# Mutations in a minibinder against a Streptomyces histidine kinase-like ATPase domain-containing protein

The target was a histidine kinase-like ATPase domain-containing protein from Streptomyces, or possibly one domain of it.

Target sequence: MTNLLEAASPDARSMAQSGPGQLLIELDLSAKSIHHAKTIAMENVRLWGLDELAPDIGLSVAELLTNVMRHAAPAVEDGGLKAGHCLVQRVAGGVVVVVHDDDPGLPQERDADPDSVDGRGLILVRALAANVIVVPSPTGKDIVAVFMSPGPAAP

Starting binder sequence: SKLQKKILNLMRNIGSAIRSDDPLDIEEIEKSFEELEELLEKFVEEVEENDDADEEDEELIALLKAMKESVVAEFEEKKKEYQQQ

Modelled complex:
């Protein structure tokens, strides 16, 4: 299995900007900026002719970025907004969304925790996406959500 | 914002033209990109002239530009393929 993170995001450093079939979203995370990111992701997916995937991708982008923003709450003391990184990548058969999260913890481990609300966003994404892969790393994790195009049946 | 919606609609129309099975109308698409540039410049001017504008309005500009770069890249790749046939 090819590393989806490398396939979806291996060129993030060599691609300082969006490319063909790629939308790189870099922003300072806030409720408003996340709303903008959702809108832009949905519109770009529609631009690719994948209108049927746009709502689920938009909701998933918003939930994943919101989850990342909420994990930054302990770092509020430095007064800055956390930077967000989200790649939306067209692939054969669909779209892949990659969001980086500095928190290495798995959201499902929080179901026994009063703060399990943070884990609910990933549960929603798993319900919307065809597959969700969590890729651990020394600096946190990447959440990879795969959305499958139903093909040319859409008018 | 009406200008934001107009920008997004224009990009969608360009994307549709790029994906079309019809022969690629390079001149029409380039004209559309010129209009897109004009609309983006107007949007930037609106944000810069609005004393109430905030950093999130400027971030929306950056996001729209990121989307435009994706559309431009799609067109340039398609144009290159079309002209080499």

All structures and binding outcomes described here were computed, and none was measured experimentally.

## 1. Ala73 to Ile

Ala73, in binder helix 3, was mutated to Ile. The starting design could not be placed reliably on the target, so its contacts were unknown. The variant was inferior by the score. It also lacked a dependable placement, leaving the effect of the bulkier side chain unexplained.

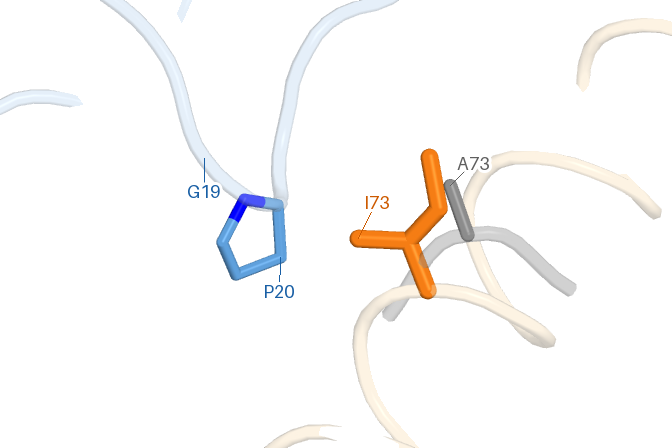
Binder Ala73 to Ile, with the old side chain in gray, the new one in orange, and target Gly19 and Pro20 in blue. Throughout, dashed lines are the polar contacts of just the one model drawn; the text goes by what most predictions agree on, which may be fewer bonds.

## 2. Leu60 to Thr

Binder Leu60, also in helix 3 and without known contacts, became Thr. The mutation was predicted to be harmful, and the binding mode remained uncertain. Threonine is less hydrophobic and less suited to helices than leucine, and either difference may have mattered.

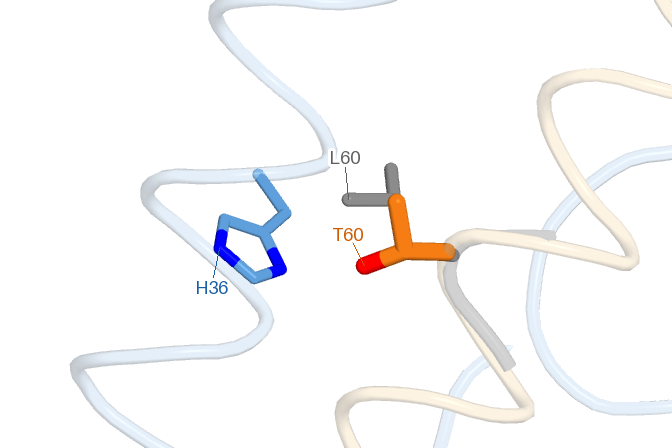
Binder Leu60 to Thr near target His36, with the old binder overlaid on the new pose.

## 3. Met11 to Leu and Glu74 to Tyr

This variant changed binder Met11 in helix 1 to Leu and Glu74 in helix 3 to Tyr, neither having assigned partners. The pair was inferior by the score. No trustworthy complex emerged, and the two effects could not be separated.

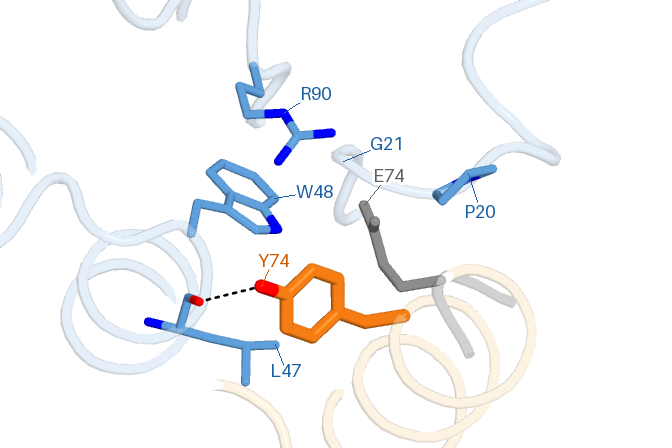
Binder Glu74 to Tyr, with target Pro20, Gly21, Leu47, Trp48 and Arg90.

## 4. Glu77 to Pro

Proline replaced binder Glu77, a helix 3 residue whose contacts were undefined. The prediction was that this was harmful. The placement stayed unresolved, but proline lacks a backbone amide hydrogen and probably disturbed the helix.

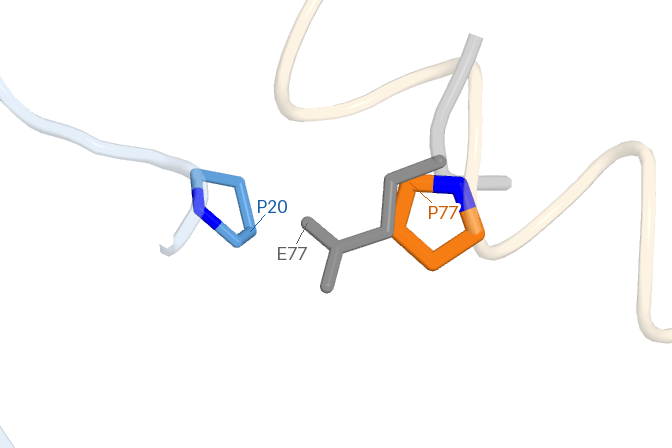
Binder Glu77 to Pro beside target Pro20.

## 5. Glu74 to Gln

Binder Glu74, still without known partners, was mutated to Gln. By the score, the variant was inferior, and the starting design remained the incumbent. There were no reliable contacts to interpret, although the similar size of the two residues suggested that the negative charge was useful.

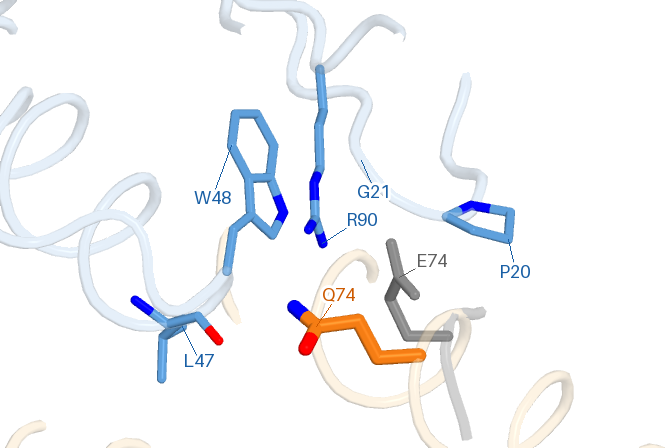
Binder Glu74 to Gln, with target Pro20, Gly21, Leu47, Trp48 and Arg90.

## 6. Val71 to Ala

Binder Val71 in helix 3, likewise without defined contacts, was shortened to Ala. The mutation was predicted to be helpful and was carried forward. The binder now had a credible position on the target, with Ala71 resting against target Leu47. The smaller, more helix-favoring residue may have let helix 3 settle against this surface.

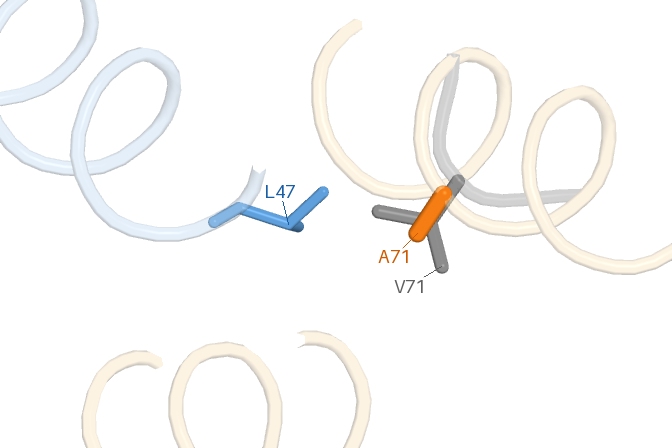
Binder Val71 to Ala beside target Leu47.

## 7. Gly15 to Trp and Ala73 to Ser

Binder Gly15 in helix 1, which grazed target Leu47, became Trp, while Ala73, which lay against target Gly19 and Pro20, became Ser. The variant was far inferior by the score and lost its defined placement. Tryptophan may have crowded the interface, or serine may have weakened the helix, but neither was tested alone.

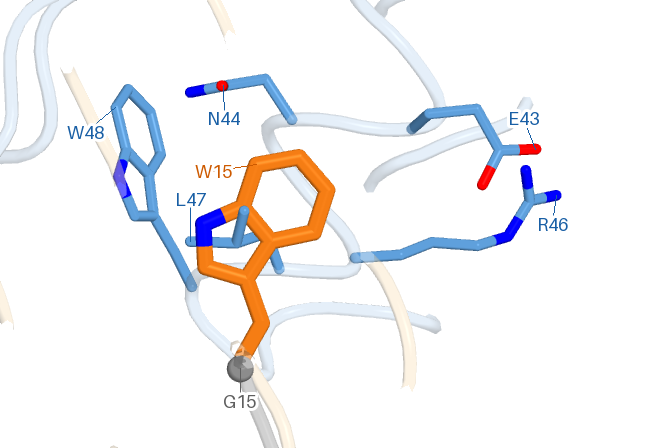
Binder Gly15 to Trp, overlaid on the earlier design's pose, with target Glu43, Asn44, Arg46, Leu47 and Trp48.

## 8. Arg19 to Phe and Glu74 to Arg

Binder Arg19 was changed to Phe and Glu74 to Arg. From helix 1, Arg19 had hydrogen-bonded to the backbone of target Leu47 and touched Trp48 and Gly49. Glu74 had hydrogen-bonded to target Trp48 and the Gly21 backbone and formed a salt bridge with Arg90.

Together the mutations were predicted to be harmful, and the binding mode became uncertain. A positive charge facing target Arg90 was a plausible cause, though losing the Arg19 hydrogen bond could also have contributed.

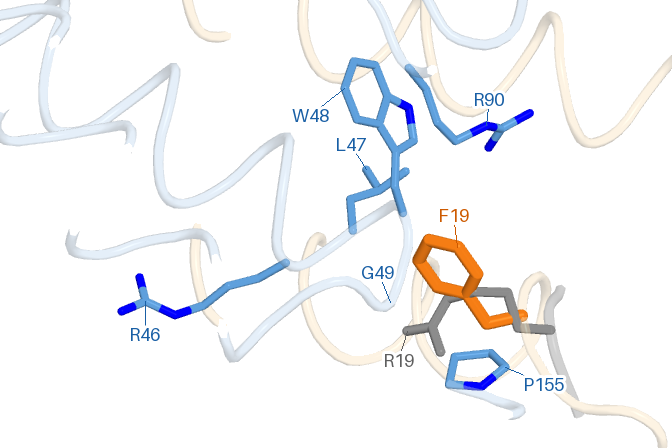
Binder Arg19 to Phe, overlaid on the earlier design's pose, with target Arg46, Leu47, Trp48, Gly49 and Arg90.

## 9. Glu59 to Asn

Asparagine replaced binder Glu59 in helix 3. The glutamate had contacted target Leu27 and Asp28 and hydrogen-bonded to the Asp28 backbone, bringing two negative charges close together. The variant proved inferior by the score and could not be positioned reliably. Although asparagine removed the charge, it may have been too short to keep the hydrogen bond.

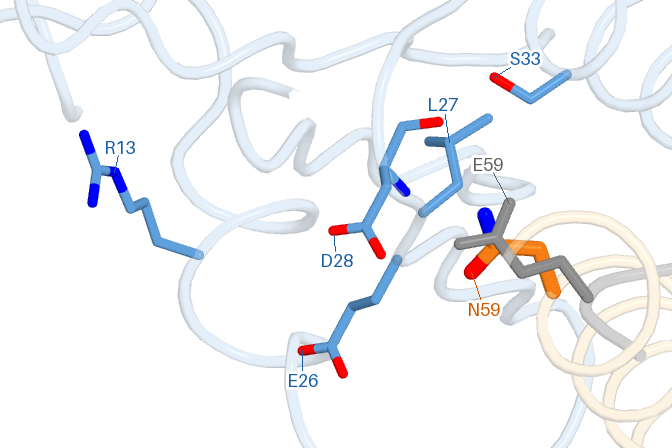
Binder Glu59 to Asn, with target Arg13, Glu26, Leu27, Asp28 and Ser33.

## 10. Glu69 to Asn

Binder Glu69 in helix 3, which only brushed target Ala16, Gln17 and Ser18, was mutated to Asn. Far superior by the score, this variant became the incumbent. Asn69 kept just a glancing contact with target Ser18, so the contacts did not explain the gain. Removing a charge from a very acidic binder may have played a part.

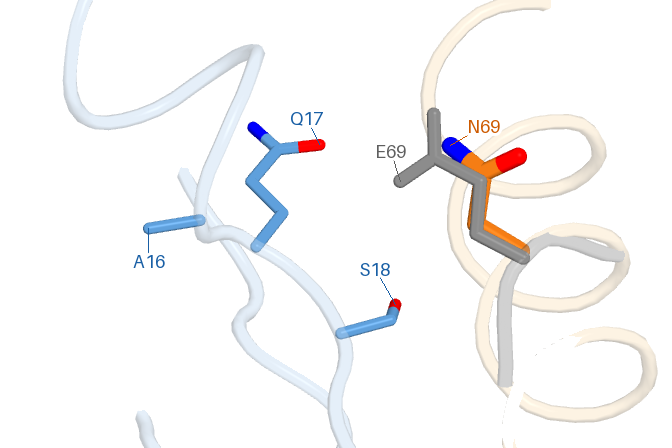
Binder Glu69 to Asn near target Ala16, Gln17 and Ser18.

## 11. Ala73 to Ile and Glu77 to Lys

Binder Ala73 became Ile and Glu77 became Lys. Both had rested on target Pro20, and Ala73 also on Gly19. The combination was predicted to be very harmful.

Ile73 kept the contacts of the alanine, but Lys77 found no stable partner. Elsewhere, binder Glu59 and Ala62 gained contact with target Met15, and binder Ala66 with target Ala16. Binder Arg19 lost its packing against target Trp48, as did Glu59 against target Asp28, and Glu74 lost its hydrogen bond to target Gly21. Such scattered changes suggested a shift of the binder, attributable to either mutation or both.

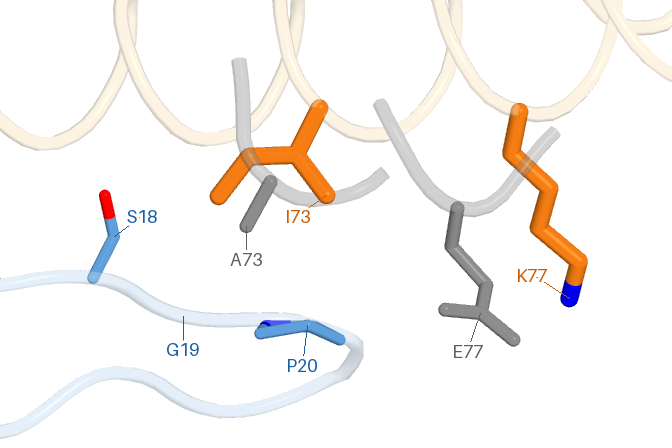
Binder Ala73 to Ile and Glu77 to Lys, with target Ser18, Gly19 and Pro20.

## 12. Glu59 to Tyr

Binder Glu59, lying against target Leu27 and Asp28 and bonded to the Asp28 backbone, was changed to Tyr. The result was markedly inferior by the score. Tyr59 touched both residues and hydrogen-bonded to Asp28, but no longer to its backbone. The large, rigid ring probably could not reproduce that geometry.

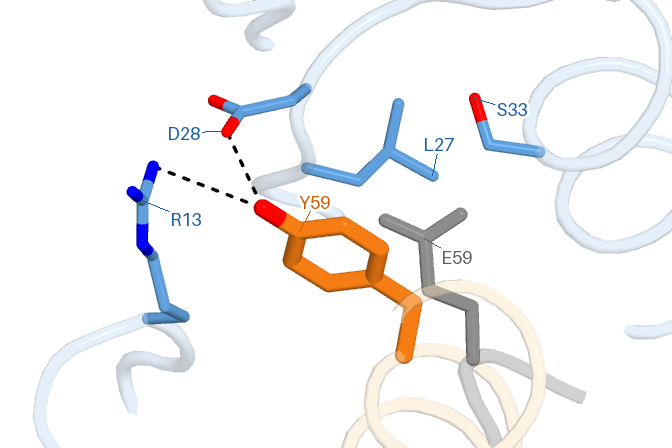
Binder Glu59 to Tyr, with target Arg13, Leu27, Asp28 and Ser33.

## 13. Glu59 to Gln

The same binder glutamate, with its backbone hydrogen bond and its like charge near target Asp28, was mutated to Gln. This was predicted to be helpful and entered the incumbent. Gln59 preserved that bond and the packing against target Leu27 and Asp28. Glutamine apparently supplied the reach of glutamate without the repulsion, whereas asparagine was shorter and tyrosine bulkier.

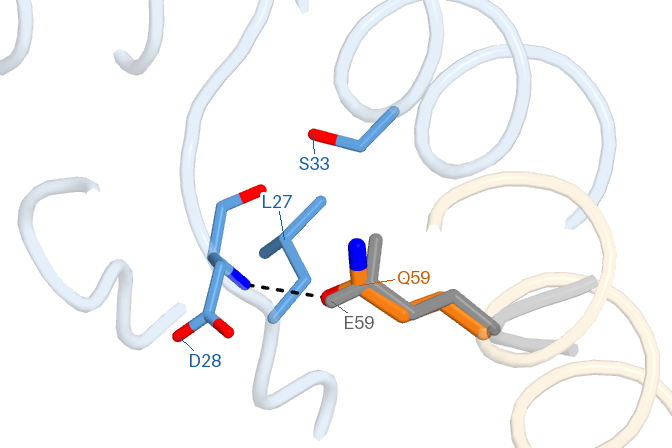
Binder Glu59 to Gln, with target Leu27, Asp28 and Ser33.

## 14. Ala62 to Glu

Binder Ala62 in helix 3, which had no persistent target contact, became Glu. The mutation was predicted to be harmless but offered no clear gain and was not kept. Glu62 also found no lasting partner, consistent with a position exposed to solvent.

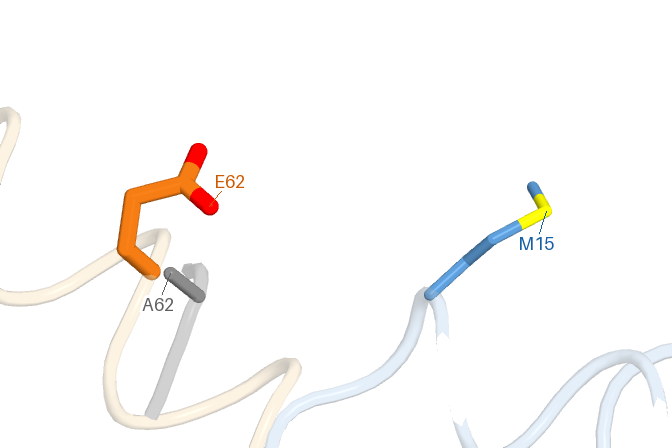
Binder Ala62 to Glu, shown with target Met15.

## 15. Leu63 to Ala

Binder Leu63 in helix 3, nestled against target Ile25, His36 and Ile40, was truncated to Ala. The variant was far inferior by the score, and no dependable complex remained. Alanine was probably too small to cover this largely hydrophobic patch between a target strand and helix.

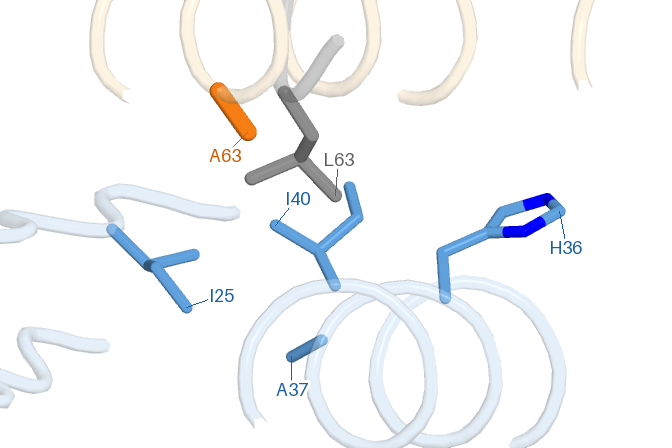
Binder Leu63 to Ala, with target Ile25, His36, Ala37 and Ile40.

## 16. Arg12 to Phe and Ala73 to Val

Binder Arg12 in helix 1 was mutated to Phe and Ala73 to Val. Arg12 had formed a salt bridge with target Glu43 while near the positive Arg46, and Ala73 had touched target Gly19 and Pro20. The pair was predicted to be harmful.

Phe12 lay against target Arg46, Val73 retained the loop contacts, and binder Met67 gained contact with target Leu47. The lost salt bridge or a branched residue beside the loop may have outweighed the added packing.

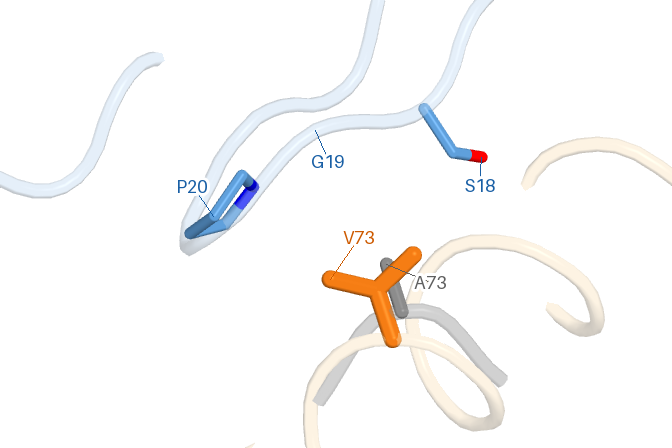
Binder Ala73 to Val, with target Ser18, Gly19 and Pro20.

## 17. Glu55 to Phe and Ser70 to Gln

In binder helix 3, Glu55, which had no stable partner, became Phe, and Ser70, which hydrogen-bonded to target Asn44, became Gln. The variant was superior by the score, and both mutations were kept.

Phe55 rested on target Leu81. Gln70 retained the Asn44 bond, added hydrogen bonds to target Trp48 and the Gly21 backbone, and packed against Trp48. Binder Met67 and Glu74 gained contacts with target Leu47 and Pro20, respectively. The new hydrophobic contact, the longer polar side chain or both could have produced the gain.

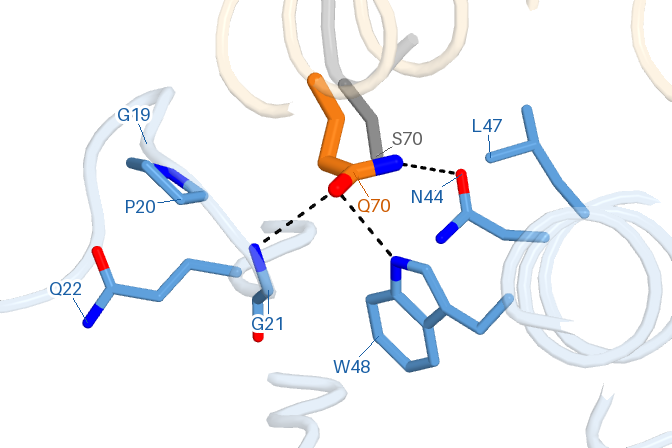
Binder Ser70 to Gln, with target Pro20, Gly21, Asn44, Leu47 and Trp48.

## The resulting design and the target's preferences

The best design combined Glu55 to Phe, Glu59 to Gln, Glu69 to Asn, Ser70 to Gln and Val71 to Ala. It was far superior to the start by the score, and its interface was predicted with confidence.

Final binder sequence: SKLQKKILNLMRNIGSAIRSDDPLDIEEIEKSFEELEELLEKFVEEVEENDDADFEDEQLIALLKAMKNQAVAEFEEKKKEYQQQ

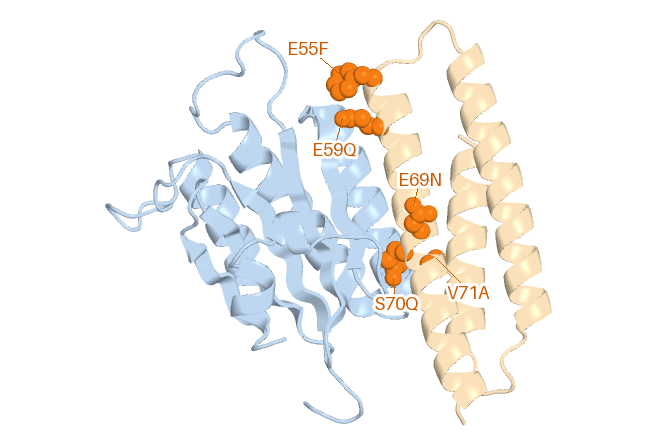
The final complex, with the target in pale blue, the binder in pale orange and side chains differing from the start as orange spheres.

The predictions favored an interface carried by binder helix 3. Hydrophobic Leu60, Leu63, Leu64 and Met67 gathered around target Ile40. On one side, a neutral Gln59 reached the target Asp28 backbone, acidic Asp54 and Asp57 paired with target Lys32, and Phe55 met target Leu81. On the other, Gln70 and Glu74 hydrogen-bonded to target Gly21 and Trp48, with Glu74 also pairing with target Arg90. Helix 1 supplied Arg12 for target Glu43 and Arg19 for the target Leu47 backbone. A small Ala71 and a neutral Asn69 were preferred, although neither was among the final design's main contacts.

The predictions disfavored shrinking binder Leu63, placing Thr at 60 or Pro at 77, neutralizing Glu74, and using Asn or Tyr at 59. Every variant that replaced Ala73 also fared worse, while the evidence against enlarging Gly15 or replacing Arg12 or Arg19 came only from paired mutations.